# Mutating a nanobody against a bacterial PqqD family protein

Here is our target, a bacterial PqqD family protein: MSDNESGTPRAKWSRSQRFRLTPAGRDAGNSYRQDIVASRAEAGRKSFDEARGAWAARLALEPTDGLYLGELLEAPRTIQEIVAALDGCGPQRSDVRPAIERLVHVRMMELVEPPPAPPAPRWRW

And here is the starting nanobody: QVQLQESGGGLVQPGGSLRLSCAASGRISGLNRMSWFRQAPGKEREFVATATSSGNKTFYADSVQGRFTVSRDNAKNTVYLQMNSLKPEDTAVYYCAIKDLEYRFIGYSYWGQGTQVTVSS

A model of the two together, with the target as the first chain:
Amino acid sequence: MSDNESGTPRAKWSRSQRFRLTPAGRDAGNSYRQDIVASRAEAGRKSFDEARGAWAARLALEPTDGLYLGELLEAPRTIQEIVAALDGCGPQRSDVRPAIERLVHVRMMELVEPPPAPPAPRWRW
Amino acid sequence: QVQLQESGGGLVQPGGSLRLSCAASGRISGLNRMSWFRQAPGKEREFVATATSSGNKTFYADSVQGRFTVSRDNAKNTVYLQMNSLKPEDTAVYYCAIKDLEYRFIGYSYWGQGTQVTVSS
């Protein structure tokens, strides 16, 4: 098992680390919500599944990503807050962190107040 | 469709307590989530607490854990926020929100108009 990210020194995300939507992520989350509302007007769970799949394909995202984006439309949140918000809605707890990492990587989400930079070594001659 | 009425805000000294209420009228699905958010002037809105449909699962932002308690009365479609050991940093407009999660995560967030909480000596 390798969680090491080669080539990029990254501070580990603390439990208190919050995430927010980028402008692209906010647009994606709003479009997901709009598409779901439209699918309810047409009826049926087949229509919902189709709308979610088309949304995901159009944006090159996973269908479940709409849930994660939707949680952040209202406020920045920590991973634990997202896990709690989606309990019973499909995603398992172990799915959430990898999805958030992917959504940060594709610039749909970003850190709120990036982690502090490590202290630089100091020495004087 | 769903309307939210918040109450219980006010001015309180540090260390004091307040209890907020938010009554929902209208139809909500059996799968829903009631939450509290807050927003101080010049800051982003932040999550405070949430309770699931059963009320048996609750979750809190780290900044309020141990001081605030969320609960709900499903017979009255009402969510409460008991706020103890209040600090000046808790000063904000507090909003309740309901997300309807029926139909595989279809959710509408309905918001109250907010109630002001001011913690100052």
């Amino acid at each position: 098992m390798s969680d090491n990210e080669s080539g990029t020194p990254r501070a580990k995300w603390s439990r208190s680390q919050r995430f927010r939507l980028t402008p692209a992520g906010r647009d994606a989350g709003n479009s997901y919500r709009q598409d779901i509302v439209a699918s309810r007007a047409e009826a049926g769970r087949k229509s919902f599944d189709e709308a979610r799949g088309a949304w995901a394909a159009r944006l090159a995202l996973e269908p479940t990503d709409g849930l994660y984006l939707g949680e952040l439309l209202e406020a920045p949140r920590t991973i634990q807050e997202i896990v709690a918000a989606l309990d019973g809605c499909g995603p398992q707890r172990s799915d959430v962190r990898p999805a958030i990492e992917r959504l940060v990587h594709v610039r749909m989400m970003e850190l709120v107040e990036p982690p502090p930079a490590p202290p630089a070594p100091r020495w004087r001659w | 469709q769903v309307q939210l009425q918040e109450s219980g805000g006010g001015l309180v000294q540090p260390g004091g307590s307040l209890r907020l209420s938010c009554a929902a009228s209208g139809r909500i699905s059996g799968l829903n989530r009631m939450s509290w958010f807050r927003q101080a002037p010049g800051k982003e809105r932040e999550f405070v607490a949430t309770a699931t449909s059963s009320g048996n699962k609750t979750f809190y932002a780290d900044s309020v854990q141990g001081r605030f308690t969320v609960s709900r009365d499903n017979a009255k479609n009402t969510v409460y926020l008991q706020m103890n050991s209040l600090k000046p940093e808790d000063t904000a407009v507090y909003y309740c929100a309901i997300k309807d999660l029926e139909y595989r995560f279809i959710g509408y967030s309905y918001w109250g108009q907010g109630t002001q909480v001011t913690v100052s000596s």

Both chains are numbered sequentially, without an antibody numbering scheme. All the structures and binding effects that follow come from prediction, and none from measurement.

The site is largely helical. On one side, the nanobody's CDR3 reaches target Ile36, Val37, Arg40, Phe48 and Leu67. On the other, its framework and CDR2 cover the target from Glu74 to Asp87. Between them, target Glu71 pairs with binder Arg33 and Lys99.

In each round, a script mutates the best design so far, which we call the template, and we compare the result with it.

## Round 1: p.Arg104Glu

We begin in CDR3, where p.Arg104Glu is predicted to impair binding severely. The arginine only grazes target Arg45 and Phe48, while the glutamate rests against Phe48. Reversing the charge may matter, but these contacts don't explain so large a loss. We keep the starting template.

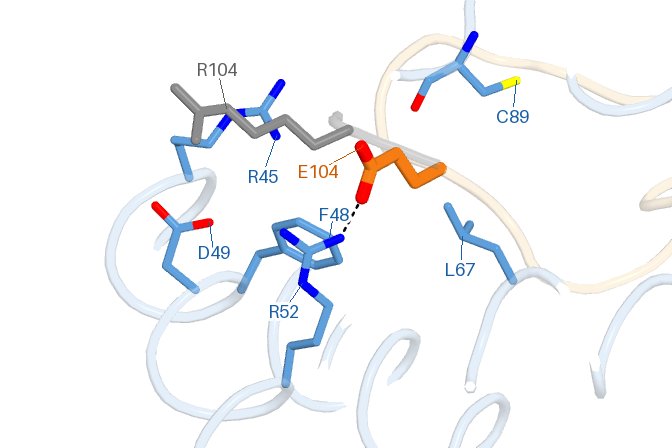
Binder p.Arg104Glu, with the old side chain gray, the new one orange, and target residues including Arg45, Phe48 and Asp49 blue. Dashes in these pictures mark polar contacts in a single prediction; the text follows the consensus of the predictions, so the two can differ.

## Round 2: p.Asn32Asp

In CDR1, p.Asn32Asp is computed to be favorable and enters the template. Neither side chain keeps a steady hold on the target. Elsewhere, binder Asp62 settles against target Arg15, and binder Phe37 leaves target Glu74. Any benefit is presumably indirect.

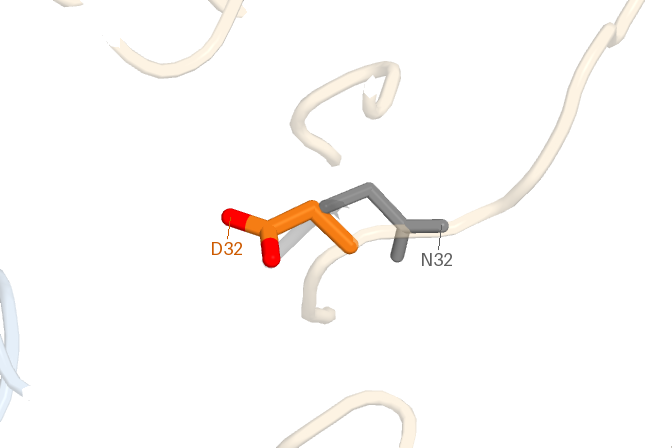
Binder p.Asn32Asp, with no target residue close enough to be drawn.

## Round 3: p.Tyr103Leu

Back in CDR3, p.Tyr103Leu is predicted to improve binding, so we carry it forward. In the template, the tyrosine has no consistent partner, whereas leucine lies against target Arg40. The smaller side chain may fit better along the arginine's hydrocarbon stem. Binder Phe37 and Tyr108 also gain contact with target Glu74, although binder Arg45 and Asp62 lose some packing.

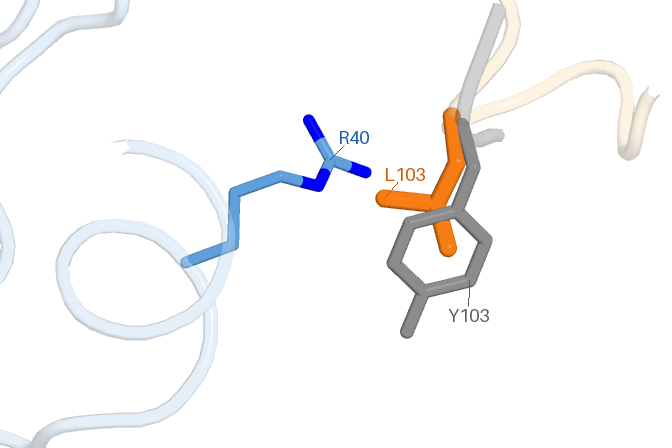
Binder p.Tyr103Leu beside target Arg40.

## Round 4: p.Gly107Phe

With p.Gly107Phe in CDR3, predicted affinity is about the same, and the template stays. Glycine hardly reaches the target, while the ring meets target Tyr32, Arg33, Ile36, Gly70 and Leu73. However, backbone hydrogen bonds from binder Arg33 to target Ala84 and from binder Phe105 to target Tyr32 disappear. The gains and losses may cancel.

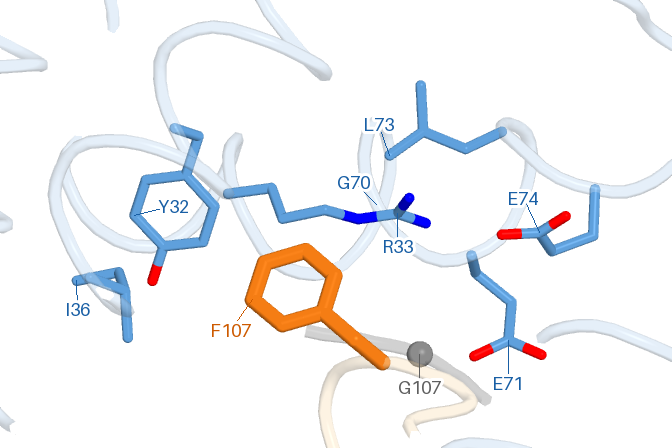
Binder p.Gly107Phe among target Tyr32, Arg33, Ile36, Gly70 and Leu73.

## Round 5: p.Phe59Lys

The CDR2 mutation p.Phe59Lys is far inferior by the score, and we discard it. Phenylalanine lies across target Gln80, Glu81 and Ala84; with lysine, the complex cannot be placed reliably. Despite the glutamate, this helix face seems to prefer a broad nonpolar cover to a positive charge.

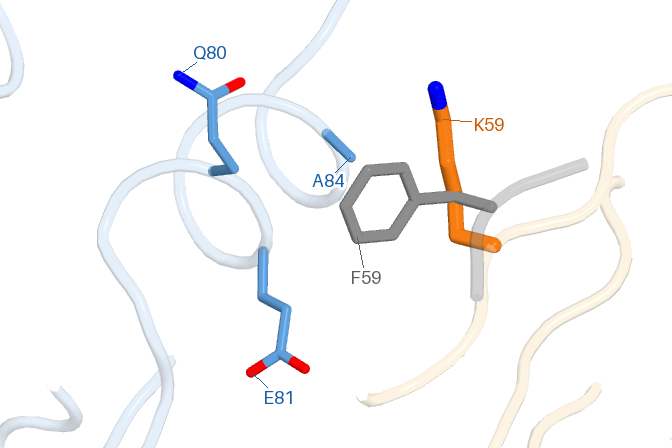
Binder p.Phe59Lys near target Gln80, Glu81 and Ala84.

## Round 6: p.Thr52Arg, p.Ile106Leu and p.Gly107Phe

Together, p.Thr52Arg, p.Ile106Leu and p.Gly107Phe are predicted to stabilize the complex, and all three join the template. In CDR2, Arg52 forms a salt bridge with target Asp87, where threonine had no steady partner.

In CDR3, Ile106 has been touching target Tyr32, Arg33 and Ile36. Leu106 instead meets target Tyr32, Phe48 and Leu67, and Phe107 takes over the isoleucine's former partners. The pair may cover this hydrophobic patch more fully. Still, Phe107 alone made little difference, and we cannot credit any single mutation.

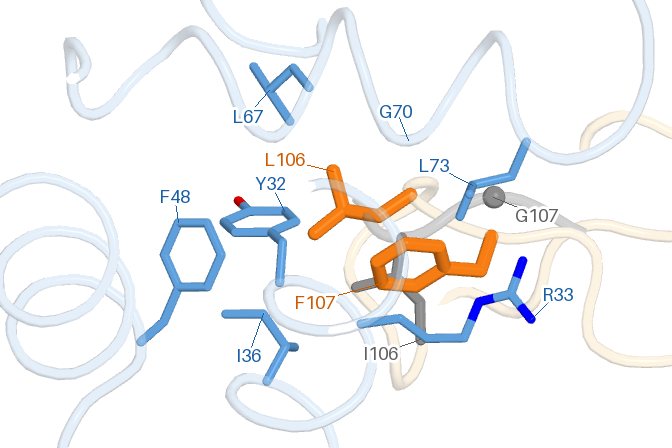
Binder p.Ile106Leu and p.Gly107Phe with target Tyr32, Arg33, Ile36, Phe48 and Leu67.

## Round 7: p.Phe105Tyr, p.Leu106Tyr and p.Phe107Tyr

Predicted affinity is lower with p.Phe105Tyr, p.Leu106Tyr and p.Phe107Tyr, so the template stands. Residue 105 moves from target Cys89 to target Phe48 and Arg52, and makes a backbone hydrogen bond with target Tyr32. Tyr106 trades leucine's partners for target Ile36, while Tyr107 leaves the patch to hydrogen-bond with the backbone of target Gly70. The new polar contacts apparently don't repay the disturbed packing.

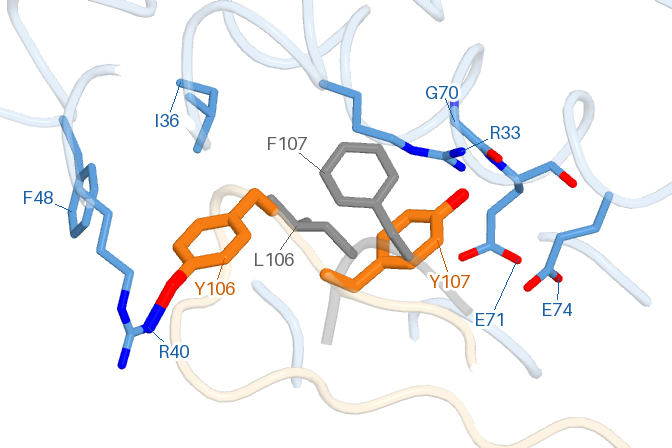
Binder p.Phe107Tyr and p.Leu106Tyr near target Ile36, Phe48 and Gly70.

## Round 8: p.Lys99Ala

Next, p.Lys99Ala in CDR3 is computed to be strongly unfavorable and is dropped. Alanine cannot replace the lysine's salt bridge to target Glu71, and no dependable binding arrangement emerges. That suggests the charge pair anchors the interface.

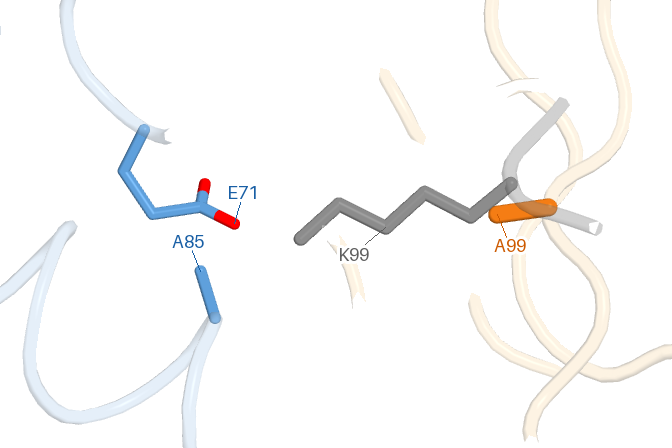
Binder p.Lys99Ala near target Glu71 and Ala85.

## Round 9: p.Arg33Lys, p.Arg104Trp and p.Leu106Phe

The combination of p.Arg33Lys, p.Arg104Trp and p.Leu106Phe is predicted to destabilize the complex greatly, and we reject it. In CDR1, lysine preserves the arginine's hydrogen bonds to the backbone of target Ala85 and Asp87. But residue 104 moves from target Phe48 to Arg40, and Phe106 retains only target Leu67. Lost CDR3 packing is a plausible cause, though no mutation is isolated.

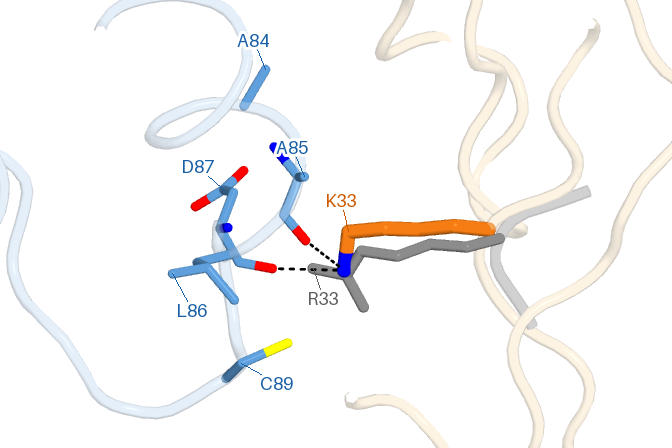
Binder p.Arg33Lys beside target Ala85, Leu86 and Asp87.

## Round 10: p.Arg33Leu, p.Phe59Asp and p.Tyr108Gln

With p.Arg33Leu, p.Phe59Asp and p.Tyr108Gln, predicted affinity is much lower, and the template holds. The model finds no convincing placement. Leucine lacks the arginine's hydrogen-bond donors, aspartate puts a negative charge where the ring covered target Glu81, and glutamine replaces a CDR3 ring that skimmed target Glu71 and Glu74. Any of these could contribute.

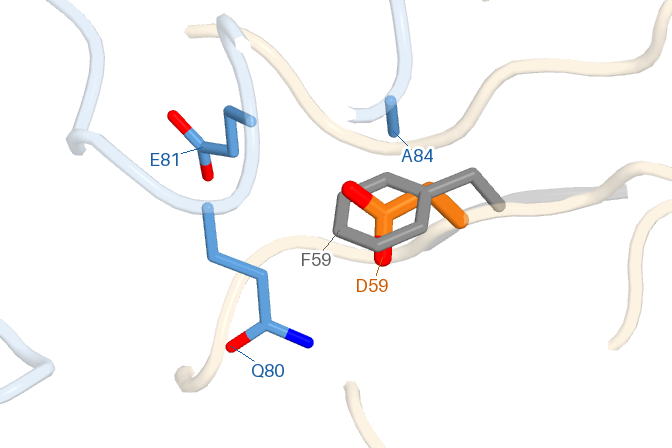
Binder p.Phe59Asp near target Gln80, Glu81 and Ala84.

## Round 11: p.Phe105Tyr

Alone, p.Phe105Tyr is computed to be roughly neutral, and we keep phenylalanine. Its contact with target Cys89 goes and nothing steady replaces it, so that contact seems dispensable. This points to positions 106 and 107, or to the combination, as the trouble in round 7.

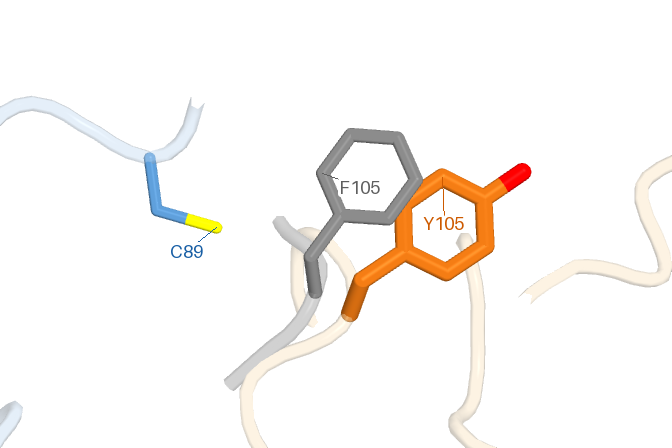
Binder p.Phe105Tyr beside target Cys89.

## Round 12: p.Arg33Thr, p.Arg52Ala and p.Glu102Gln

The set p.Arg33Thr, p.Arg52Ala and p.Glu102Gln is predicted to impair binding sharply and is left behind. Thr33 loses the hydrogen bonds to the backbone of target Ala85 and Asp87, and Ala52 loses the salt bridge to Asp87. In CDR3, Gln102 only brushes target Arg40, with which glutamate formed a salt bridge. These polar links probably matter, but we can't apportion the loss.

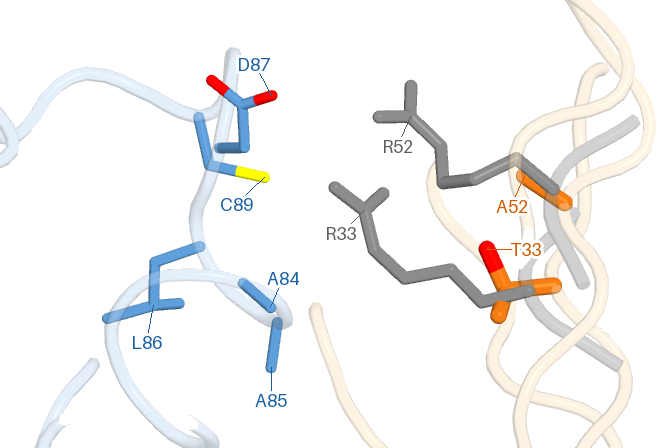
Binder p.Arg33Thr and p.Arg52Ala near target Ala85, Leu86 and Asp87.

## Round 13: p.Lys99Asn

By the score, p.Lys99Asn is far inferior, so lysine stays. The short, neutral asparagine finds no lasting partner. Binder Arg33 takes over the salt bridge to target Glu71, but gives up its bond to target Asp87 and comes close to the like charge of target Arg77. As with alanine, losing the lysine's charge and reach appears costly.

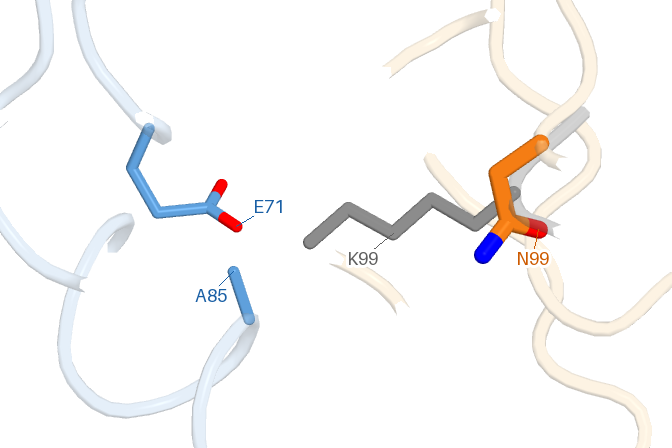
Binder p.Lys99Asn near target Glu71 and Ala85.

## Round 14: p.Tyr108Met

The mutation p.Tyr108Met is computed to be highly unfavorable, and we set it aside. Tyrosine only skims target Glu71 and Glu74, and methionine just reaches target Val37. Yet the nanobody shifts, and binder Arg104 and Leu106 both lose target Phe48. Perhaps the ring supports the shape of CDR3.

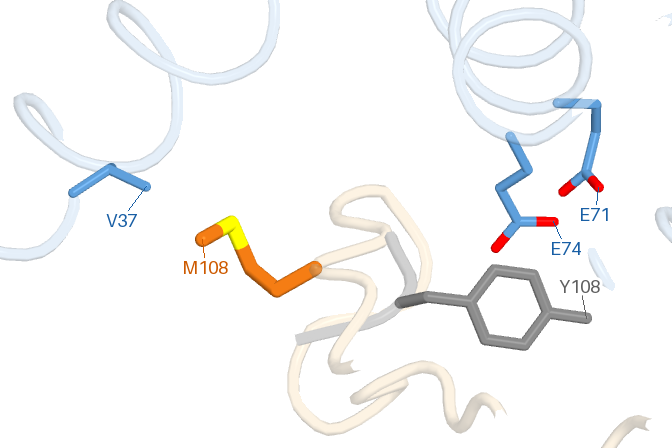
Binder p.Tyr108Met near target Val37, Glu71 and Glu74.

## Round 15: p.Leu106Asp

For p.Leu106Asp, predicted affinity is far lower, and the template is unchanged. Aspartate hydrogen-bonds to target Tyr32 and still touches Leu67, but loses Phe48. Binder Phe107 also comes away from target Tyr32. One hydrogen bond probably cannot pay for putting a charge in this greasy patch.

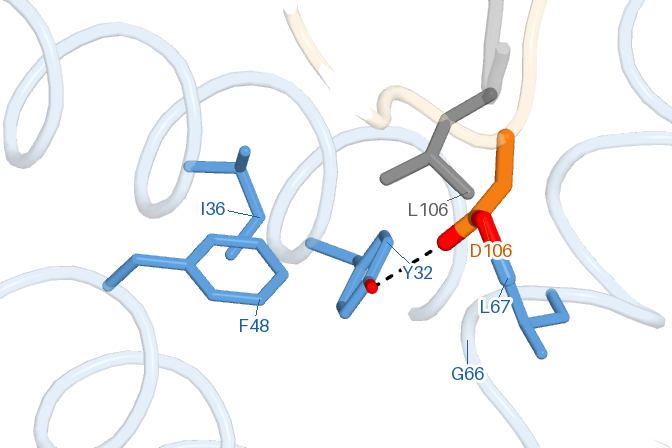
Binder p.Leu106Asp among target Tyr32, Ile36, Phe48 and Leu67.

## Round 16: p.Leu106Met

At the same position, p.Leu106Met leaves predicted binding essentially level, so we retain leucine. Methionine keeps target Tyr32, Phe48 and Leu67 and adds Ile36. A flexible hydrophobic chain seems to serve equally well, with no clear reward for the extra contact.

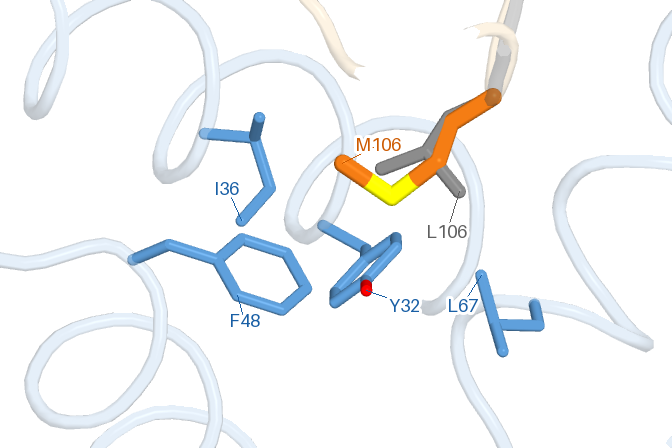
Binder p.Leu106Met among target Tyr32, Ile36, Phe48 and Leu67.

## Round 17: p.Lys99Thr, p.Leu103Arg and p.Leu106Arg

Combining p.Lys99Thr, p.Leu103Arg and p.Leu106Arg is predicted to destabilize the complex badly, and none is kept. Thr99 loses the salt bridge to target Glu71, and Arg103 leaves target Arg40. Arg106 abandons the hydrophobic patch for target Cys89 and the backbone of Ala85. Earlier rounds suggest that losing the lysine could suffice, though the arginines may add to the cost.

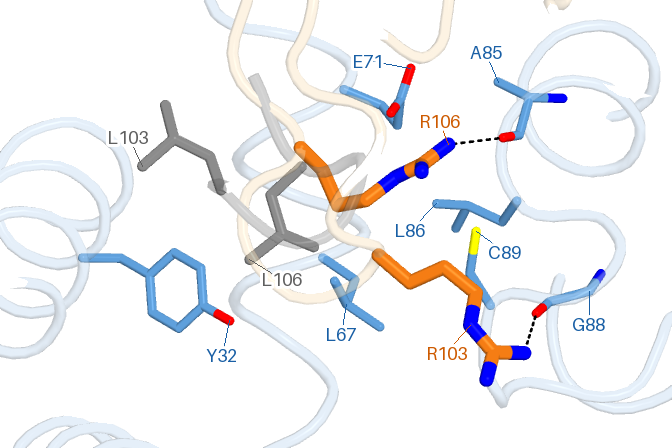
Binder p.Leu106Arg and p.Leu103Arg with target Tyr32, Leu67, Ala85 and Cys89.

## Round 18: p.Phe59Asn, p.Leu103Glu and p.Tyr108Lys

The trio p.Phe59Asn, p.Leu103Glu and p.Tyr108Lys is computed to be very unfavorable, and the template remains. Asn59 keeps only target Ala84. Glu103 forms no steady pair with target Arg40, despite their opposite charges, and Lys108 finds no regular partner. The nanobody shifts, and binder Lys99 displaces binder Arg45 as the partner of target Glu74, drawing near target Arg77. Lost packing may unseat the binder, but the individual effects are unresolved.

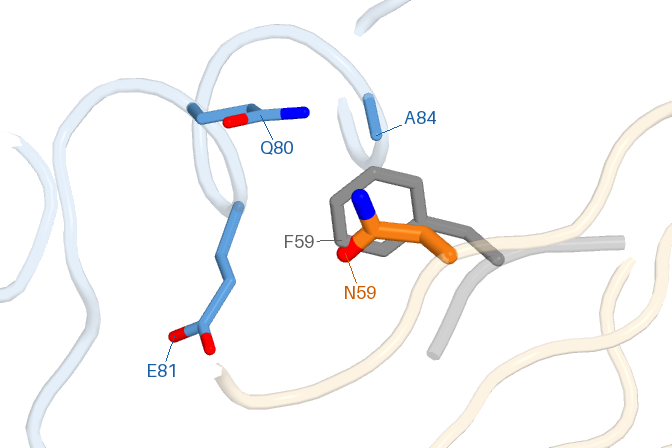
Binder p.Phe59Asn near target Gln80, Glu81 and Ala84.

## What this target wants

The best design is the template from round 6, carrying p.Asn32Asp, p.Thr52Arg, p.Tyr103Leu, p.Ile106Leu and p.Gly107Phe. It is far superior to the start by the score, and its interface is predicted with confidence.

Its sequence is: QVQLQESGGGLVQPGGSLRLSCAASGRISGLDRMSWFRQAPGKEREFVATARSSGNKTFYADSVQGRFTVSRDNAKNTVYLQMNSLKPEDTAVYYCAIKDLELRFLFYSYWGQGTQVTVSS

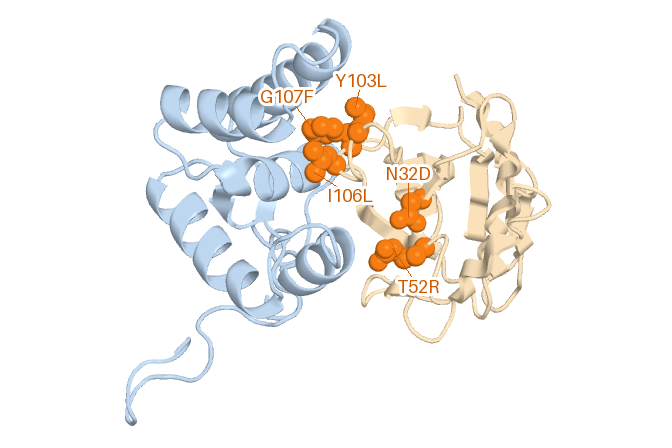
The final complex, with the target pale blue, the binder pale orange and the side chains that differ from the start as orange spheres.

The predictions favor hydrophobic cover held in place by charge pairs. Single mutations make the clearest case for binder Lys99 facing target Glu71, Phe59 across the target helix at Gln80, Glu81 and Ala84, and leucine or methionine at 106 against target Tyr32, Phe48 and Leu67. They also favor Asp32, Leu103, Arg104 and Tyr108 in the binder, although contacts explain these less fully.

Support comes only from combined mutations for binder Phe107 beside target Ile36, Arg52 at target Asp87, Glu102 at target Arg40, and a long hydrogen-bond donor at 33 facing the backbone of target Ala85 and Asp87. The framework adds salt bridges to target Arg15, Arg20 and Glu74, which no mutation tests directly.

The predictions argue against removing the charge at binder 99, reversing it at 104, placing polar or charged side chains at 59 or 106, and giving up the ring at 108. Above all, they favor new contacts only when the existing anchors and packing stay largely in place.